# A nanobody against a DUF6455 protein, one side chain at a time

We began with a nanobody of 121 residues, modelled against a DUF6455 family protein, or possibly one domain of it, from an unclassified Actibacterium.

The target sequence: MFGFAKLEEHGKLVDKMADAVGVDLDEMEQRGELSLEAREDLVKRCVGCADTCDCQQYLAQTPPGSAEAAPDYCLNRDAFAAMRGAKG

The starting nanobody: QVQLVESGGGLVQAGGSLRLSCAASGYTFSLLIVGWFRQAPGKEREGVAAMMWSEDFPLYADSVKGRFTISRDKGKNTVYLQMDSLKPEDTATYYCAALDRRRRRGPEYHWGQGTQVTVSS

Computed backbone of the complex, before any changes:
Amino acid sequence: MFGFAKLEEHGKLVDKMADAVGVDLDEMEQRGELSLEAREDLVKRCVGCADTCDCQQYLAQTPPGSAEAAPDYCLNRDAFAAMRGAKG
Amino acid sequence: QVQLVESGGGLVQAGGSLRLSCAASGYTFSLLIVGWFRQAPGKEREGVAAMMWSEDFPLYADSVKGRFTISRDKGKNTVYLQMDSLKPEDTATYYCAALDRRRRRGPEYHWGQGTQVTVSS
Repeated sequence: MFGFAKLEEHGKLVDKMADAVGVDLDEMEQRGELSLEAREDLVKRCVGCADTCDCQQYLAQTPPGSAEAAPDYCLNRDAFAAMRGAKG
Repeated sequence: QVQLVESGGGLVQAGGSLRLSCAASGYTFSLLIVGWFRQAPGKEREGVAAMMWSEDFPLYADSVKGRFTISRDKGKNTVYLQMDSLKPEDTATYYCAALDRRRRRGPEYHWGQGTQVTVSS
């Protein structure tokens, strides 16, 4: 998968994982709690992930807001946890 | 409406350099992926370079790594492709592309008209 499509795929995975753990990235960005650069860092980190298939299967079974934490293999797990705490 | 306009193509000798520009207008700048594609006659369009608009994280096709550099100037709303050490096999029409990941009904792709790059041996 070439770079343009890879960035698109991982962007979708980041957005869906945030939704699953109840983090509204759009709202955080609007409130100044998340810069665009920081939001795109989530995508950069996700591109380094080796478990894309597991991530996609997990997200297909996980409604928005239904998870308290991202799976252990998610490279953004700690970032999402911090964002959940900030909403607090 | 988003519009992309490429410029900077031309005829250059092998080993030479060109810099392509892609001016964007009519746009929102959140969550954009920008990039360059190319298509030679009789071949499928292939990706060359891509990056995110806000994060400086470029990705390249193996065939151009070390020779091509993608960049952008946020103040000018312009994406660039610096092409060094050009080879005849780089001859193609080069297209600028942008993808807005935030679009409500799914991603929306935008393409420029293309600019011709011809590398003579």

Every structure and outcome here was computed, so take them as plausible predictions that no experiment has checked. Residues are numbered sequentially along each chain, without antibody numbering.

The nanobody sat against a largely helical surface. Its I33, F37, A50, A97, L99 and Y109 surrounded the target's F4, while its M52, F57 and L59 gathered around the target's L7. In CDR1, S30 and L31 touched target L36 and R39. In CDR2, S54 and E55 lay against target E40. From CDR3, Y109 hydrogen-bonded to target E8, and R101 reached target G11 and D15.

## 1. L59Y

Our first step put tyrosine in place of CDR2's L59, which rested on the target's G3 and L7. After L59Y, the predicted affinity was about the same. The tyrosine kept those contacts and also reached target V47. There seemed to be room for a ring but little reward for it, so the leucine stayed.

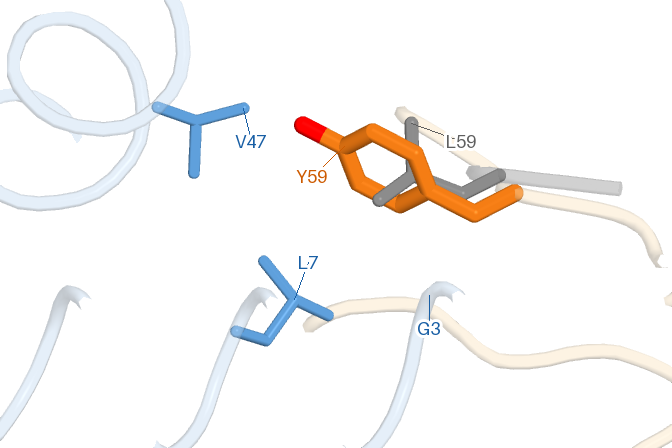
L59Y beside target G3, L7 and V47, with the old side chain in gray, the new one in orange and the target's residues in blue. In every panel, a dashed line is a polar contact in that particular model; the text goes by what most predictions agree on, which may be fewer bonds.

## 2. A50H

Next came A50H, at a small CDR2 residue touching the target's G3 and F4. In terms of predicted binding, this made the nanobody far inferior to the best design so far. The complex could no longer be modelled reliably. A bulky, polar ring probably did not fit so close to F4, and we kept the alanine.

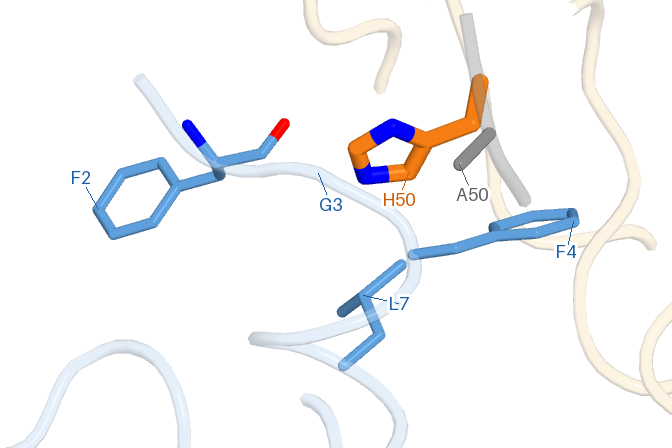
A50H with target F2, G3, F4 and L7.

## 3. I33L

The binder's I33, in CDR1, lay against target F4, L7 and E8. With I33L, the nanobody was predicted to bind much less tightly, and its placement became uncertain. Leucine is just as large and hydrophobic but branches one carbon farther from the backbone, so shape was the likely issue. Isoleucine stayed.

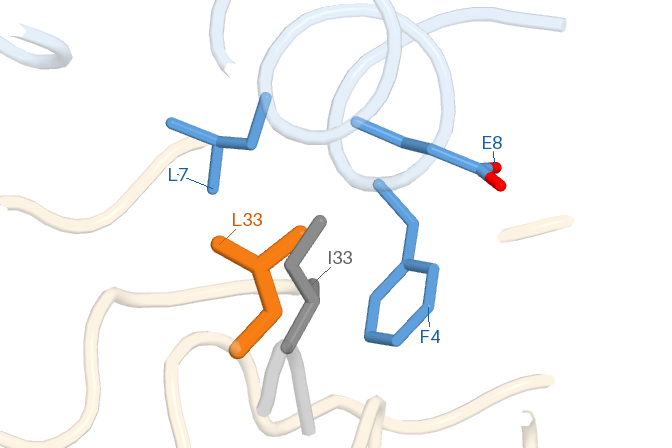
I33L with target F4, L7 and E8.

## 4. S30F

Nearby in CDR1, S30 touched the target's L36. Given S30F, predicted binding dropped, and no dependable arrangement emerged. Phenylalanine can be a good partner for leucine, but here it may have been too bulky for the loop. The change was set aside.

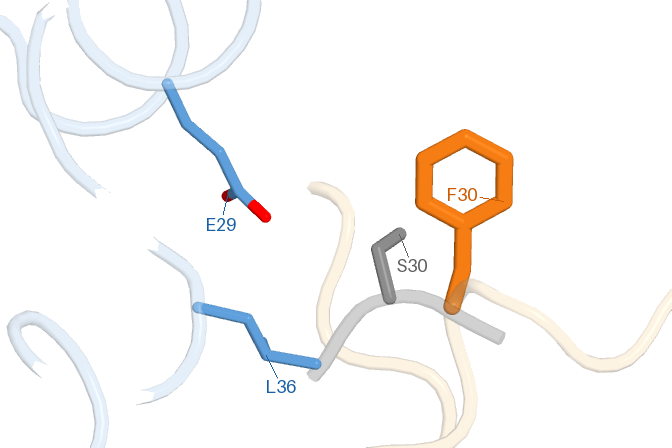
S30F near target E29 and L36.

## 5. R101D

In CDR3, R101 leaned on target G11, hydrogen-bonded to its backbone and formed a salt bridge with target D15. After R101D, the computed affinity was far lower, with no clear way for the proteins to meet. Aspartate cannot donate that hydrogen bond, and it would presumably repel D15. We kept the arginine.

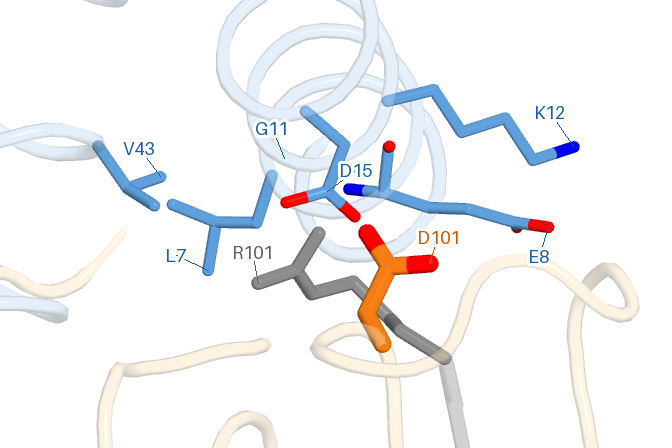
R101D among target L7, E8, G11, K12, D15 and V43.

## 6. F57Y

The ring of F57, in CDR2, covered the target's L7, K44 and V47. F57Y left predicted binding roughly on par with the best design so far. Tyrosine still met L7 and K44, though no longer V47. Keeping the ring was apparently enough, but the hydroxyl brought no clear benefit, so phenylalanine remained.

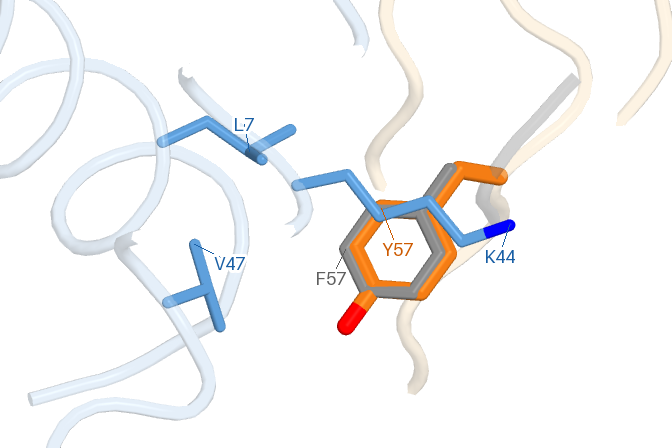
F57Y against target L7, K44 and V47.

## 7. F57V

We then replaced that same ring over target L7, K44 and V47 with valine. With F57V, the binder appeared in the model to bind far less tightly. Its position on the target was unresolved. Valine was probably too short to span the patch that either aromatic residue had covered, and we discarded it.

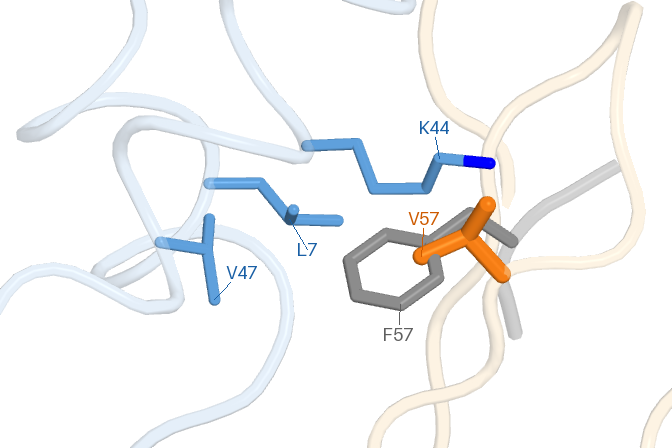
F57V with target L7, K44 and V47.

## 8. E55N

CDR2's E55 touched target E40 and hydrogen-bonded to it through its own backbone, while lying near the target's acidic E37 and D41. Given E55N, predicted binding rose.

Asparagine kept the backbone bond, touched E37 and E40, and added hydrogen bonds to the target's E40 backbone and to D41. Elsewhere, binder L59 picked up target K6. The likely explanation was that a neutral hydrogen-bond donor had replaced a repelled negative charge. We carried E55N forward.

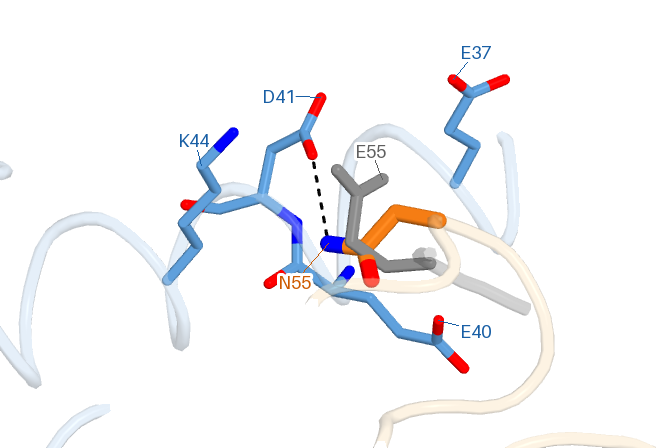
E55N beside target E37, E40, D41 and K44.

## 9. N55D

Now the new N55, bonded to target E40 and D41, became aspartate. After N55D, the predicted affinity was much lower. Of its hydrogen bonds, only the one from its own backbone to E40 survived, and its charge sat close to D41. Binder L31 also lost touch with target L36, and binder S54 no longer nestled against E40.

Asparagine and aspartate are nearly the same shape, so this pointed to charge and hydrogen-bond donation as what mattered. N55 stayed.

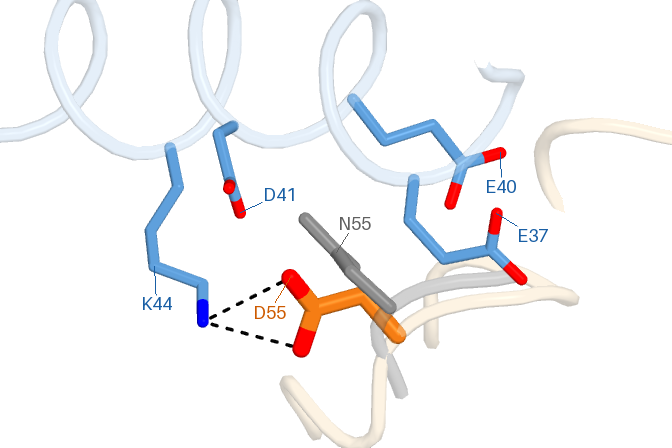
N55D beside target E37, E40, D41 and K44.

## 10. R101F

We returned to R101, with its links to target G11 and D15, and tried phenylalanine. For predicted binding, R101F made the nanobody inferior to the best design so far. The ring touched target G11 and V43, but the hydrogen bond and salt bridge were gone, as was binder L31's contact with target L36. Hydrophobic contact seemed a milder substitute than aspartate's negative charge, yet still short of arginine, which we retained.

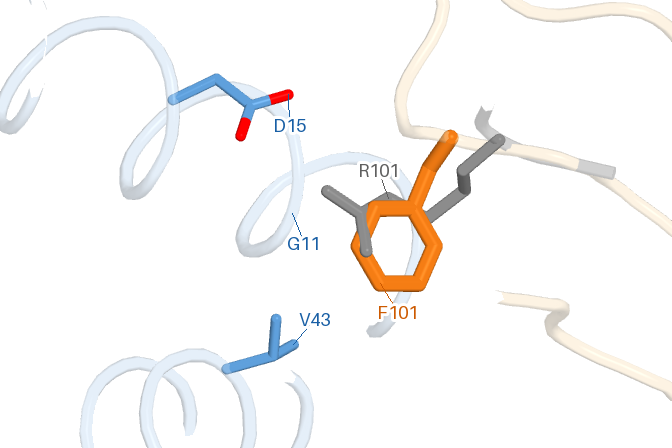
R101F with target G11, D15 and V43.

## 11. F57L

Leucine was next at F57, the binder's ring over target L7, K44 and V47. With F57L, the nanobody was expected to bind much less tightly. Leucine reached K44 and V47 but missed L7, while binder L31 lost target R39 and binder S54 lost target L36. Together with valine and tyrosine, this suggested a need for the breadth of an aromatic ring. F57 stayed.

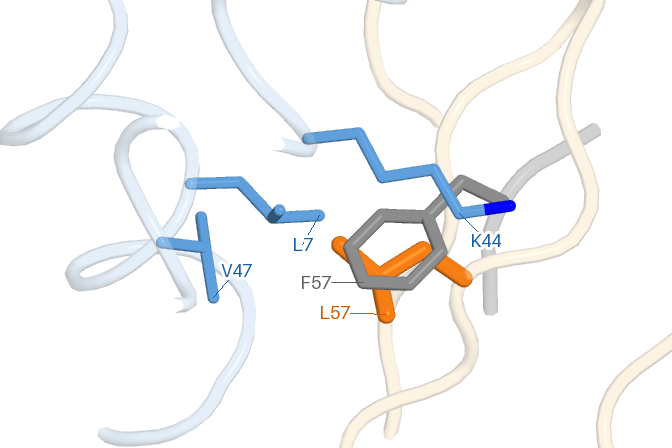
F57L with target L7, K44 and V47.

## 12. I33F

This step placed phenylalanine at the binder's I33, against target F4, L7 and E8. Given I33F, predicted binding fell sharply, and the model gave no trustworthy complex. With both leucine and a larger ring faring badly, this space looked closely fitted to isoleucine, so we left it in place.

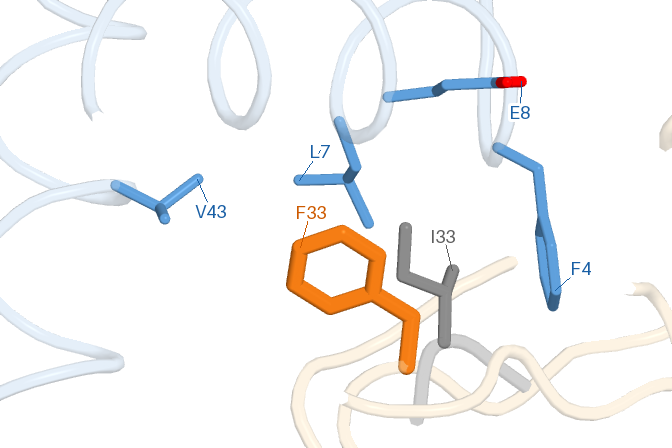
I33F among target F4, L7, E8 and V43.

## 13. L31I

In the best design so far, CDR1's L31 touched target L36 and R39. After L31I, the computed affinity was far lower. Isoleucine only grazed target E40. Binder R101 also left target G11 and D15, pairing instead with target E29 near the positively charged R39. Moving the branch toward the backbone may have disturbed how the loops sat together. We kept leucine.

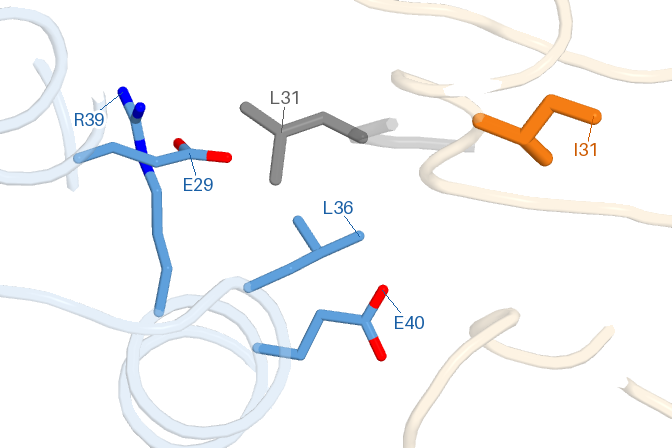
L31I with target E29, L36, R39 and E40.

## 14. A50T

Back at the binder's A50, beside target G3 and F4, we tried threonine. In predicted binding, A50T made the nanobody superior to the best design so far.

Threonine touched target F2 and F4. In the framework, F37 gained target G3, and G47 formed a backbone-to-backbone hydrogen bond with target F2, although binder I33 and Y109 no longer pressed against target E8. A modest increase in size may have seated the target's N-terminal loop better, where histidine had been too much. A50T joined E55N.

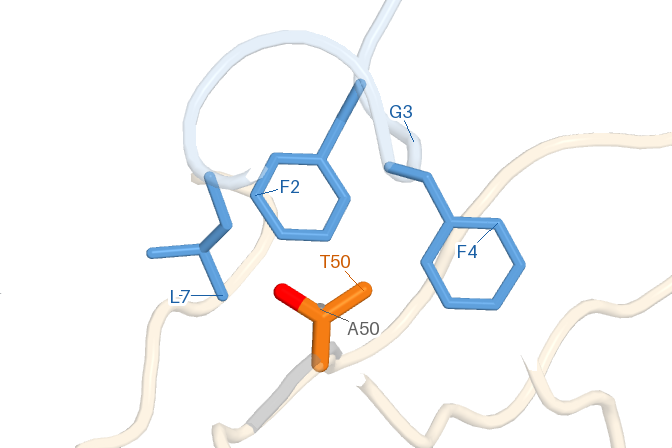
A50T with target F2, G3, F4 and L7.

## 15. R102F

CDR3's R102 now formed a salt bridge with target E29, while also lying near the like charge of target R39. With R102F, the binder was predicted to bind far less tightly, and could not be placed with any certainty. Losing the salt bridge probably cost more than relieving the repulsion gained. Arginine stayed.

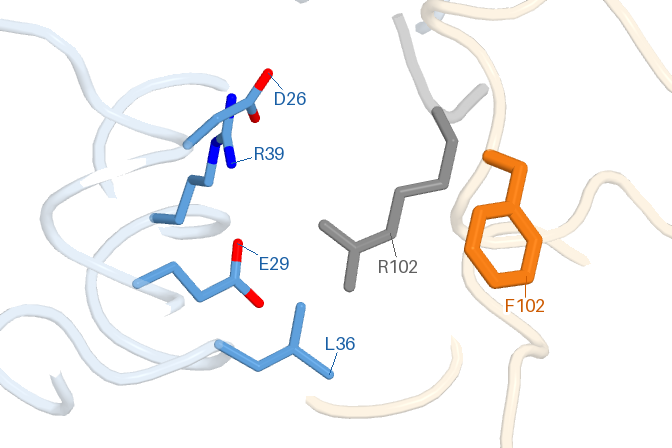
R102F near target D26, E29, L36 and R39.

## 16. R103K

The neighboring binder residue, R103, made a salt bridge with target D19. Given R103K, predicted binding stayed about level. Lysine kept the positive charge but made no consistent contact with the target, which suggested that this bridge contributed little. With no gain, we kept R103.

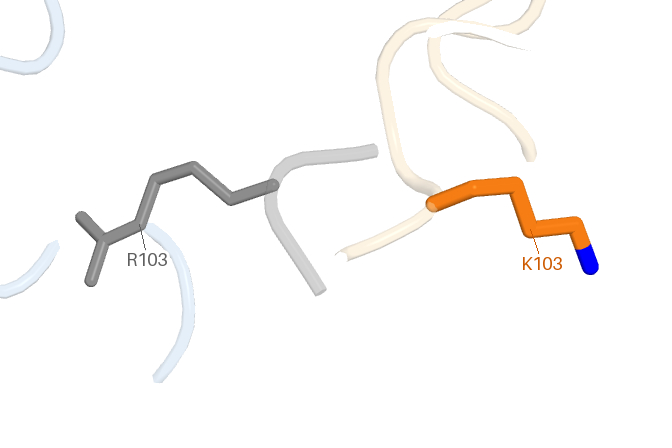
R103K, with the old binder laid onto the new pose and no target residue close enough to be drawn.

## 17. M52L

In CDR2, M52 lay among the target's L7, E40, V43 and K44. After M52L, the predicted affinity was higher. Leucine kept L7, E40 and V43 but gave up K44, and binder I33 regained target E8. The contacts alone did not explain the gain, though a less flexible hydrophobic side chain may have fitted better between L7 and V43. M52L was carried forward with E55N/A50T.

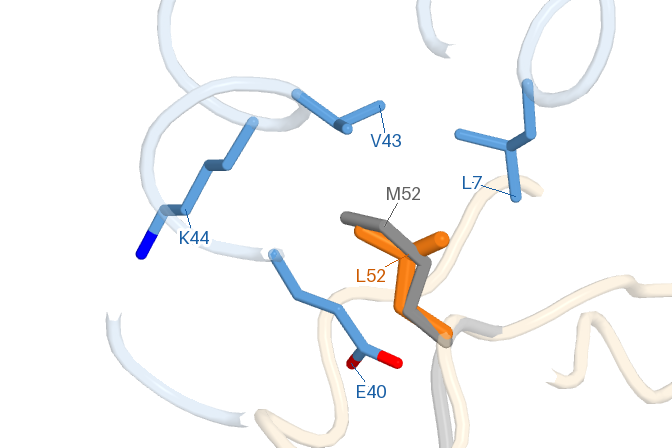
M52L among target L7, E40, V43 and K44.

## 18. R102L

The binder's R102 now bridged to both target D26 and E29, still close to target R39. In predicted binding, R102L left the nanobody far behind the best design so far, without a credible position on the target. Like phenylalanine, leucine offered those acidic residues no charge to pair with, which likely explained both results. We retained arginine.

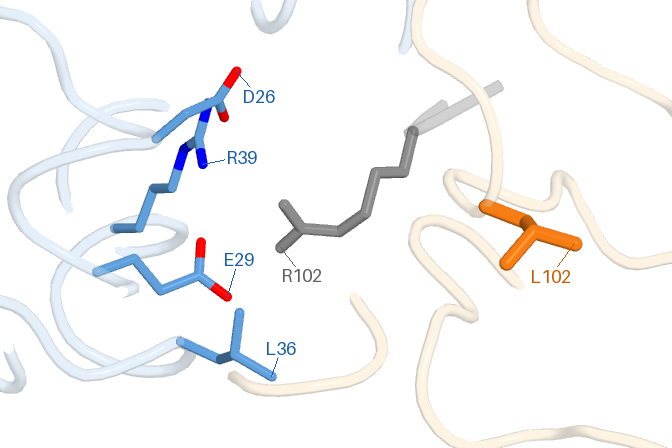
R102L near target D26, E29, L36 and R39, with the variant laid onto the earlier design's pose.

## What this target wants from a binder

The best design overall carried A50T/M52L/E55N. It was predicted to bind far better than the starting nanobody, and its interface was modelled with confidence.

Its sequence: QVQLVESGGGLVQAGGSLRLSCAASGYTFSLLIVGWFRQAPGKEREGVATMLWSNDFPLYADSVKGRFTISRDKGKNTVYLQMDSLKPEDTATYYCAALDRRRRRGPEYHWGQGTQVTVSS

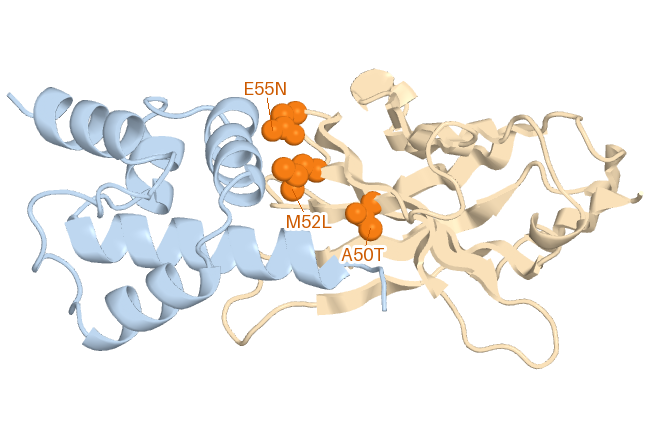
The whole final complex, with the target in pale blue, the binder in pale orange and the side chains that differ from the start as orange spheres.

So what did the predictions favor? First, a closely fitted, mostly hydrophobic surface around target F2, F4 and L7. On the binder, that meant isoleucine at 33, a compact threonine at 50, leucine at 52 and an aromatic ring at 57, with either leucine or tyrosine at 59. Binder F37, G47, A61, A97, L99 and Y109 completed this surface but were never varied. Beside target L36 and R39, the predictions preferred the original serine at binder position 30 and leucine at 31.

Second, they favored polar partners for the target's acidic residues: a neutral asparagine at binder position 55 for E40 and D41, arginine at 101 for D15 and the G11 backbone, and arginine at 102 for D26 and E29. Binder position 103 accepted lysine as well.

They disfavored negative charge at binder positions 55 and 101, hydrophobic replacements at 101 and 102, rings at 30, 33 and 50, and the loss of the ring at 57. Even swapping leucine and isoleucine at 31 or 33 was predicted to be very costly, so this target seemed to ask for the shape of a side chain as much as its chemistry.